# Designing a minibinder against a DUF3883 domain-containing protein from Proteus mirabilis

Target sequence: MDTSSNSPYDLECHKNNTFRRVEVKGTTTEGDAVYVTRNEVLSAHSAECETDLYIVNNIDIFLQKDGNYYANGGLVNIIKNWKPEEKCLEATVYRYHLSKR

Starting binder: MKTLTFRGFTSTLDRNDDGSYDVDIKDKDGKVVALLRITPFGDEDDEEDDDVDFYRVSSASLFLSNNENAIFASIIASAVVLIEMQ

Computed backbone of the complex, before any changes:
Amino acid sequence: MDTSSNSPYDLECHKNNTFRRVEVKGTTTEGDAVYVTRNEVLSAHSAECETDLYIVNNIDIFLQKDGNYYANGGLVNIIKNWKPEEKCLEATVYRYHLSKR
Amino acid sequence: MKTLTFRGFTSTLDRNDDGSYDVDIKDKDGKVVALLRITPFGDEDDEEDDDVDFYRVSSASLFLSNNENAIFASIIASAVVLIEMQ
Repeated sequence: MDTSSNSPYDLECHKNNTFRRVEVKGTTTEGDAVYVTRNEVLSAHSAECETDLYIVNNIDIFLQKDGNYYANGGLVNIIKNWKPEEKCLEATVYRYHLSKR
Repeated sequence: MKTLTFRGFTSTLDRNDDGSYDVDIKDKDGKVVALLRITPFGDEDDEEDDDVDFYRVSSASLFLSNNENAIFASIIASAVVLIEMQ
């Protein structure tokens, strides 16, 4: 399923009729932390389908002289059956509903 | 399974004798846009069964139309998914 404002995962894959979700987070840093949305956290806790978290860190991105971007490298770290622990989460962005005031 | 298509990119996998993988990435027109060498590795505390796998990517570079590491990460992840499905 393609990502949208409400889409909680990046990939669905099948192996032996088993459905798995894959969430992908990329970074040019060493990947000590990644940003996840509330919907992604809720989806990862779903009992219907396990979610694996793929972290692709240390991506090298270069701007070439022609104005095109150039990407290479990377390390992939897989957290299978990712169940985000509350102790590992920190709220960073809030949606403030003006109409509910 | 030797191929996987995601978001219009098709990964084709070939396993080398040393345990590394060669993966070519084709766009929707069949043009090869990246050639990847993907090598599994572990750190010292992964000698036993665990839920975490690590891969190193040594690759021919992929041109991007903008500064989007998310698209590159998605392509890399799809290639690693193909490896994991073997």

All structures and shifts in binding described here are computed, not measured.

## 1. R7Y + L64F

In the starting binder, the first reference, loop residue Arg7 only grazes target Asp10, and loop residue Leu64 grazes target Asn68 and Tyr69. What do aromatic side chains do here?

Result: Predicted affinity is lower, so the reference stays. Tyr7 lies against target Tyr9, Asp10 and Leu11 and hydrogen-bonds to the Asp10 backbone. However, binder Phe6 loses target Asp10 and binder Phe72 loses target Ile59, which may outweigh the gains.

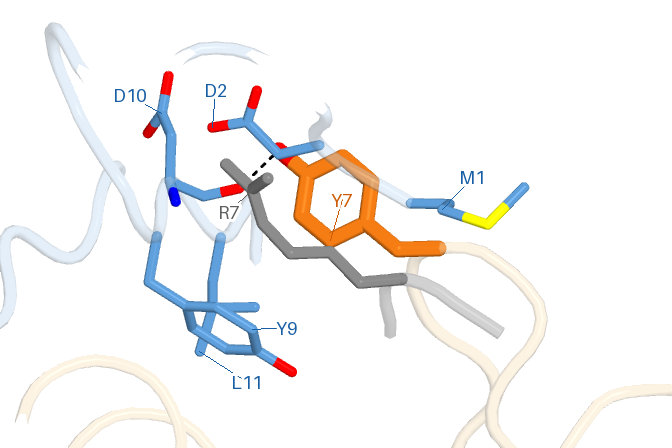
R7Y near target Tyr9, Asp10 and Leu11, with the old side chain overlaid in gray, the new one orange and target residues blue. These views use one predicted model apiece and draw its polar contacts as dashes; the description keeps to bonds found in a majority of the models.

## 2. D53L + E84L

Binder Asp53, in a loop, and Glu84, on the helix, each touch target Ile78 and form a salt bridge with Lys80. Asp53 also pairs its backbone with Ile78. What happens when both become leucine?

Result: The predicted effect is strongly negative, and the variant is dropped. Neither leucine keeps a lasting contact, and the binder docks differently. Charge pairing with target Lys80 probably helps to position it.

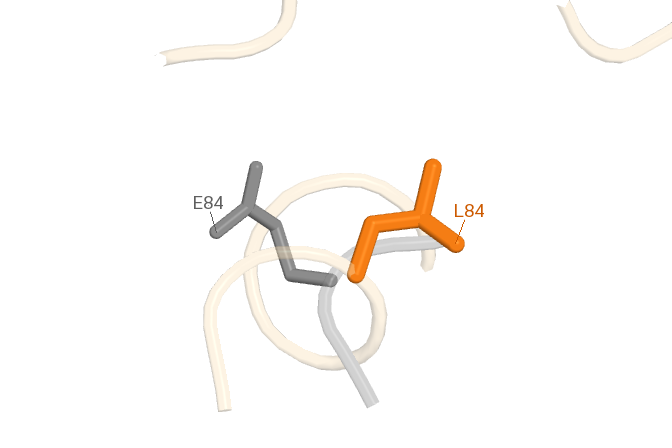
E84L with the old binder overlaid on the new pose, and no target residue near enough to draw.

## 3. N69L

Asn69, on the binder helix, sits loosely by target Gly26, Thr27, Thr28, Ile59 and Ile61. How does leucine compare?

Result: This variant is expected to be a stronger binder and becomes the reference. Leu69 settles against target Gly26, Thr27 and Ile59, while binder Asp51 gains a salt bridge to target Lys80. A nonpolar side chain likely suits the surface around the isoleucines better than an amide, which is costly to remove from water.

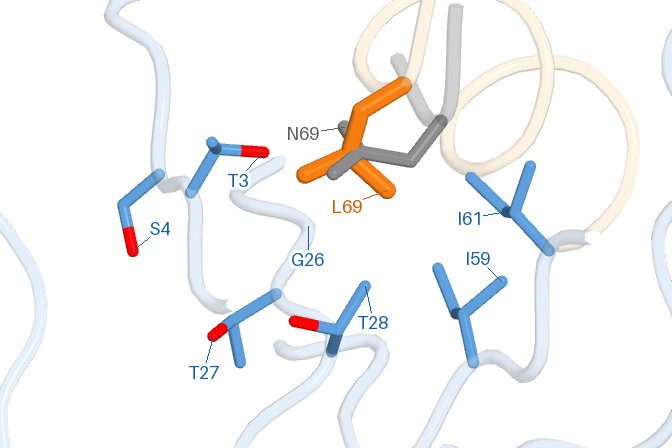
N69L among target Gly26, Thr27, Thr28, Ile59 and Ile61.

## 4. S78T

Binder Ser78, also on the helix, rests against target Leu11. What does an added methyl group do?

Result: Predicted affinity is lower, and serine stays. Thr78 has no stable contact with the target, and binder Asp51 loses its salt bridge. Threonine branches close to the backbone and may fit this helical site less well.

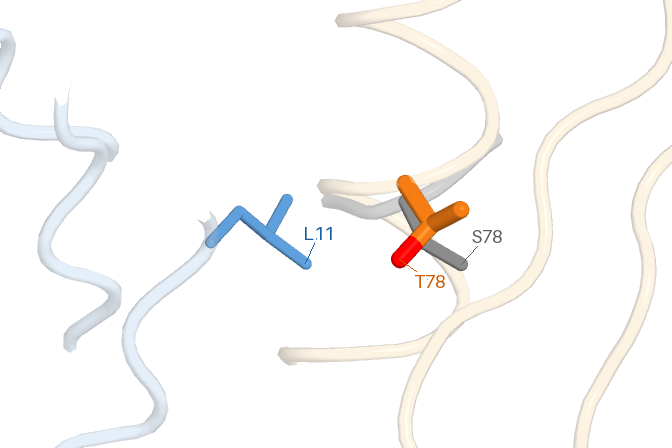
S78T beside target Leu11.

## 5. D51N

Binder loop residue Asp51 forms a salt bridge with target Lys80. Does its charge matter?

Result: Predicted affinity is about the same, so the reference stands. Asn51 meets Lys80 through a backbone hydrogen bond, and binder Asp53 picks up contact with target Ile78. This particular salt bridge appears dispensable.

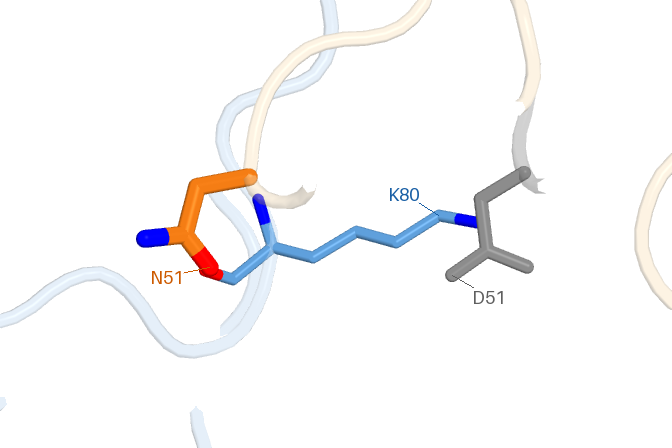
D51N by target Lys80, with the old binder overlaid.

## 6. F41A + D53N + Y55H

In the binder's loops, Phe41 touches target Leu75, and Asp53 bonds to target Lys80 and the Ile78 backbone. Binder strand residue Tyr55 covers target Val76 and Ile78 and pairs with the Val76 backbone. What follows from changing all three?

Result: The variant is expected to be a much weaker binder and is set aside. The backbone bonds survive, but Ala41 loses Leu75, Asn53 loses the Lys80 salt bridge and His55 loses Ile78. The losses around Ile78 and Lys80 are plausible causes, though no change is isolated.

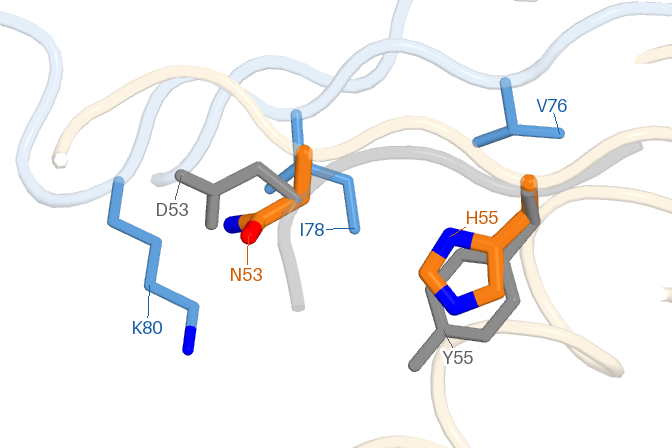
Y55H and D53N with target Val76, Ile78 and Lys80.

## 7. F6W + R56L + F72Y

On the binder's strands, Phe6 lies over target Tyr9, Asp10 and Leu11, and Arg56 leans on target Leu75. On its helix, Phe72 meets target Ile61 and Ala71. How do larger aromatics and one less charge fare?

Result: Predicted affinity is far lower, and the reference is kept. The binder cannot be placed reliably, so contacts offer no explanation. Crowding by Trp6 and the loss of Arg56 are both possibilities.

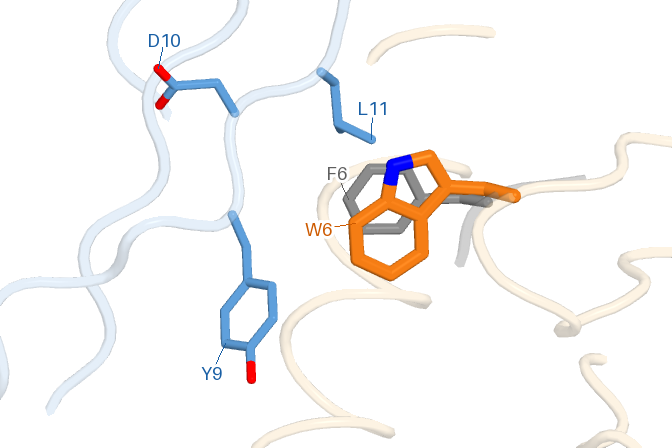
F6W laid onto the earlier pose, near target Tyr9, Asp10 and Leu11.

## 8. D50P

Binder Asp50 sits in a loop with no lasting target contact. What does a rigid proline do?

Result: The predicted effect is neutral, and the change is not kept. Pro50 also makes no lasting contact, and a few contacts shift elsewhere. The position probably contributes little to the interface.

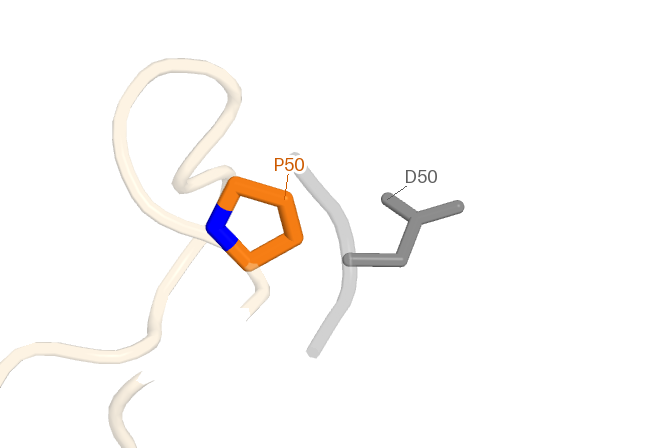
D50P with the old binder overlaid, and no target residue within drawing range.

## 9. F41E + F54T + F72Y

Binder Phe41, in a loop, touches target Leu75. Its strand residue Phe54 touches target Asn77, and its helix residue Phe72 touches target Ile61 and Ala71. What if all three become more polar?

Result: The predicted effect is positive, making this the new reference. Thr54 hydrogen-bonds to Asn77, while Glu41 only brushes Leu75. Tyr72 spreads over target Ile59, Ala71, Asn72 and Gly73 and hydrogen-bonds to the Gly73 backbone. Giving these polar target groups partners may explain the gain, but the credit cannot be divided.

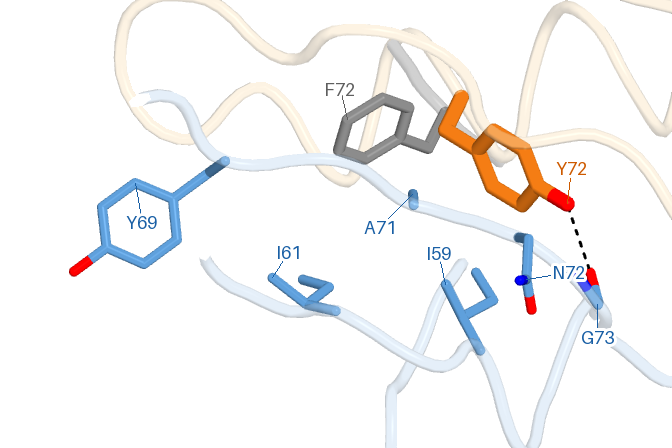
F72Y among target Ile59, Ile61, Ala71, Asn72 and Gly73.

## 10. L64Y + A73Q + V80K

Binder loop residue Leu64 contacts target Ile61, Tyr69, Tyr70 and Ala71, with a backbone bond to Tyr69. On the binder helix, Ala73 faces target Val56, and Val80 faces target Tyr54 and Val76. How do larger, more polar residues compare?

Result: A much weaker binder is expected, so none of the changes is kept. No dependable binding arrangement emerges. The helix meets a nonpolar surface here, where glutamine or charged lysine would probably be hard to bury.

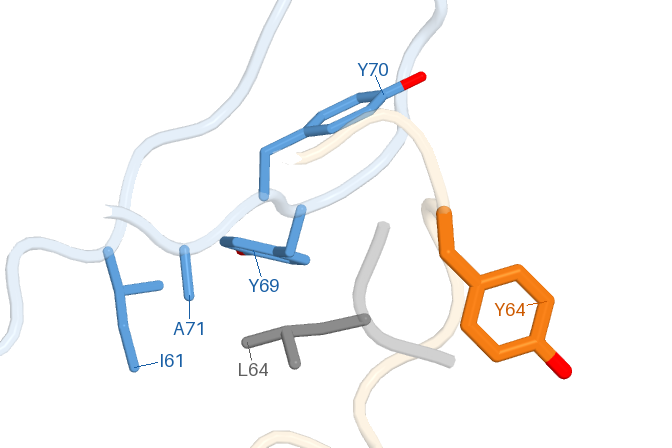
L64Y laid onto the earlier pose, by target Ile61, Tyr69, Tyr70 and Ala71.

## 11. S65K + M85Q

Binder loop residue Ser65 has no regular target partner, and Met85, at the end of the helix, skims target Cys13 and His14. What do lysine and glutamine do at these sites?

Result: Predicted affinity is higher, and the variant takes over as the reference. Gln85 fits against Cys13 and His14 and hydrogen-bonds to the His14 backbone, whereas Lys65 only grazes target Tyr69. The amide may secure the helix end, although the changes are not separated and other contacts also move.

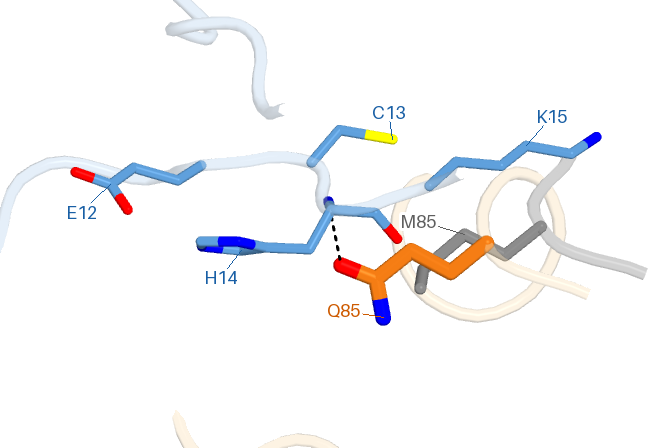
M85Q beside target Glu12, Cys13, His14 and Lys15.

## 12. R7G + Y55Q

Binder Arg7 now reaches from its loop to target Tyr9. Binder strand residue Tyr55 covers target Ile78 and pairs with the Val76 backbone. What is the effect of smaller side chains?

Result: The predicted effect is strongly negative, and the reference stays. The binder's placement is too uncertain to read contacts from. Losing the ring over Ile78 would fit variant 6, though glycine may also loosen its loop.

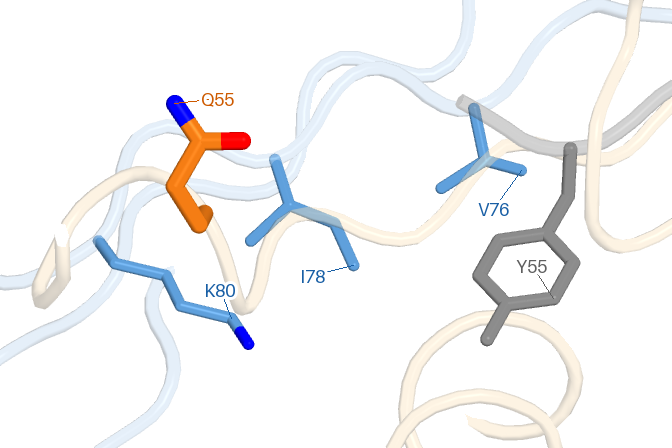
Y55Q laid onto the earlier pose, near target Val76, Ile78 and Lys80.

## 13. F6I + T54S + Q85M

On the binder's strands, Phe6 covers target Tyr9, Asp10 and Leu11, and Thr54 hydrogen-bonds to target Asn77. Its helix residue Gln85 engages target Cys13 and His14. How does this combination fare?

Result: Predicted affinity is far lower, and the variant is discarded. The binder shifts, Ile6 has no stable contact, Ser54 touches Asn77 without the hydrogen bond, and Met85 merely skims His14. Any of these losses could contribute.

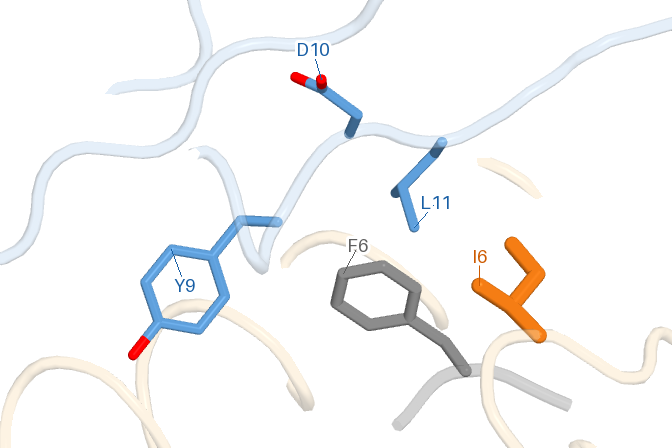
F6I with target Tyr9, Asp10 and Leu11.

## 14. N67H

Binder loop residue Asn67 lies against target Tyr69. What changes with histidine?

Result: Predicted affinity hardly moves, and asparagine stays. His67 loses the contact, while binder Ser59 gains a hydrogen bond to the target Gly73 backbone. The contact with Tyr69 seems either minor or easily offset.

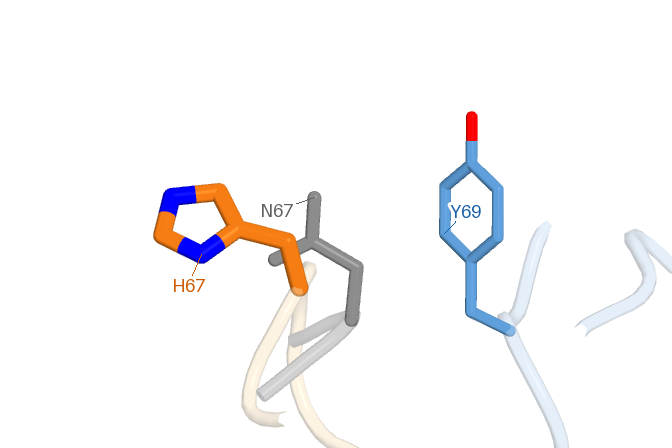
N67H near target Tyr69.

## 15. V80W

Val80, on the binder helix, sits against target Tyr54 and Val76. What does a much larger hydrophobic residue do?

Result: This variant is expected to be a far weaker binder, so valine remains. Trp80 touches target Tyr54 and Ile78 but not Val76, and binder Glu84 loses its contact with Ile78. The site probably favors a compact side chain, which would also fit variant 10.

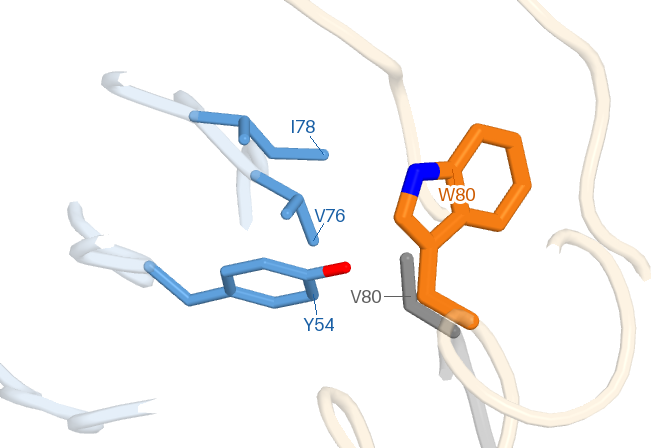
V80W with target Tyr54, Val76 and Ile78.

## 16. N66F + N67Y

In a binder loop, Asn66 grazes target Tyr69 and Asn67 rests on it. What if both become aromatic?

Result: The predicted effect is large and negative, and both asparagines stay. The binder adopts another orientation, with Phe66 brushing target Tyr54 and Tyr67 lacking a regular partner. The added rings may disturb the loop or favor a competing placement.

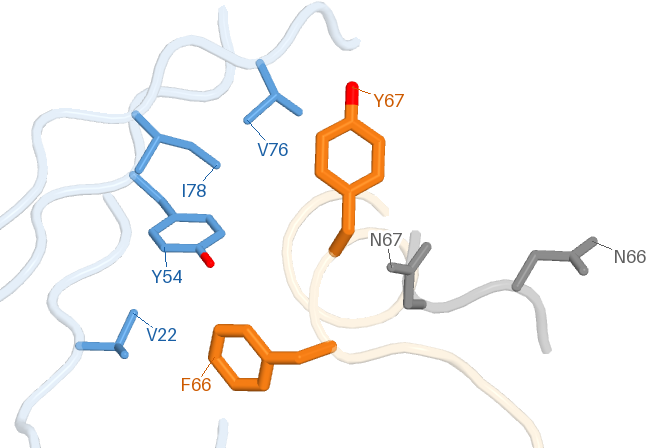
N66F and N67Y with target Val22, Tyr54, Val76 and Ile78, and the old binder overlaid.

## 17. E84L

Binder helix residue Glu84 forms a salt bridge with target Lys80, touches Ile78 and hydrogen-bonds through its backbone to Lys15. What does leucine do here when binder Asp53 is left intact?

Result: Predicted affinity is lower, and glutamate is retained. Leu84 makes only glancing contact with target Lys15, Tyr54 and Ile78. Binder Val81 also loses target Val22, and binder Gln85 loses target Cys13, suggesting that glutamate holds this end of the helix in place.

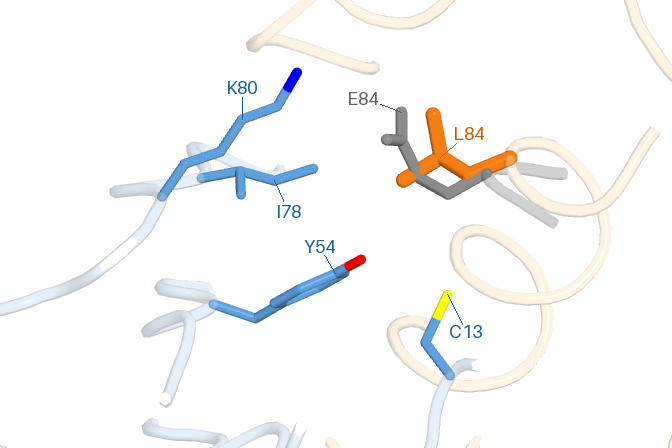
E84L among target Cys13, Tyr54, Ile78 and Lys80.

## 18. L62W + L64M + Y72W

Binder loop residues Leu62 and Leu64 pair their backbones with target Ala71 and Tyr69, respectively. Its helix residue Tyr72 contacts target Ile59, Ala71 and Asn72 and bonds to the Gly73 backbone. How do tryptophans and a methionine compare?

Result: The predicted effect is roughly neutral, so the reference stands. Trp62 touches Ala71 and bonds to its backbone, while Met64 only grazes Tyr69. Trp72 loses the Gly73 bond but covers target Ile61, Tyr69 and Ala71. New packing may balance the lost hydrogen bonds.

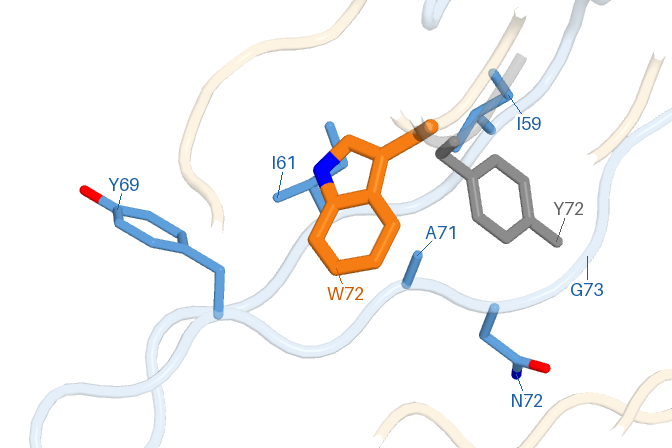
Y72W among target Ile59, Ile61, Tyr69, Ala71, Asn72 and Gly73.

## 19. L62M

Binder loop residue Leu62 shares a backbone hydrogen bond with target Ala71. Does its side chain matter?

Result: Predicted affinity is essentially unchanged, and leucine stays. Met62 keeps the same bond. A contact made through the backbone probably leaves some freedom in the side chain.

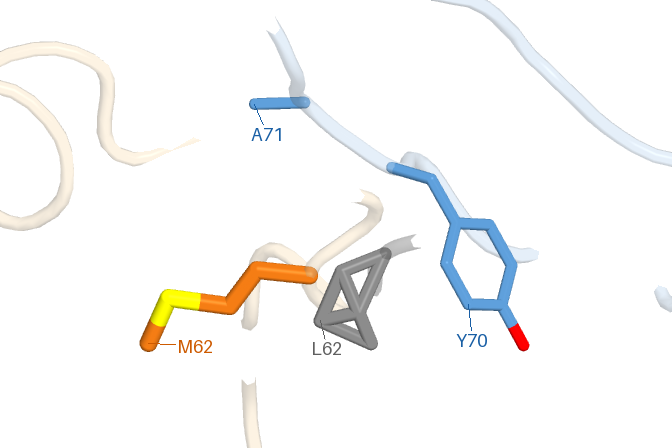
L62M beside target Tyr70 and Ala71.

## The final design

Variant 11 is the best overall, with far higher predicted affinity than the start and a confidently modelled interface. It carries F41E + F54T + S65K + N69L + F72Y + M85Q.

Final binder: MKTLTFRGFTSTLDRNDDGSYDVDIKDKDGKVVALLRITPEGDEDDEEDDDVDTYRVSSASLFLKNNELAIYASIIASAVVLIEQQ

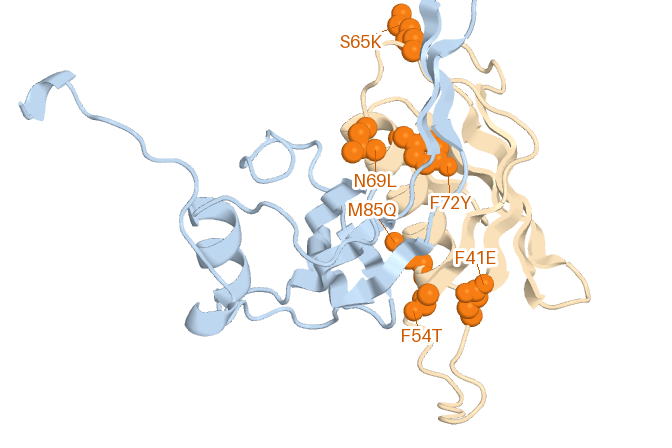
The final complex, with the target pale blue, the binder pale orange and side chains that differ from the start as orange spheres.

## What this target wants from a binder

The predictions favor backbone pairing, with binder residues 53, 55 and 57 bonded to target Ile78, Val76 and Gly74. Along this stretch, they favor an aromatic Tyr55 over target Ile78 and a small polar Thr54 by target Asn77. Elsewhere, binder Phe6 covers target Tyr9 to Leu11. These side-chain preferences come from combined changes, so they are tentative.

On the binder helix, the best model uses nonpolar, mostly compact residues at 73, 76, 77, 80 and 81 against target Val22, Val24, Tyr54, Val56 and Val76. Leucine at binder position 69, by target Ile59, is the only gain traced to a single change. At the edges, the predictions favor polar partners: binder Tyr72 and Gln85 for the target backbone at Gly73 and His14, and acidic Glu84 for target Lys80.

The predictions argue against bulk at binder position 80, threonine at 78, leucine at 84 and paired aromatics at 66 and 67. The single changes tried at 50, 51, 62 and 67 make little difference. Added hydrophobic surface appears to help only where it fits without displacing the contacts that position the binder.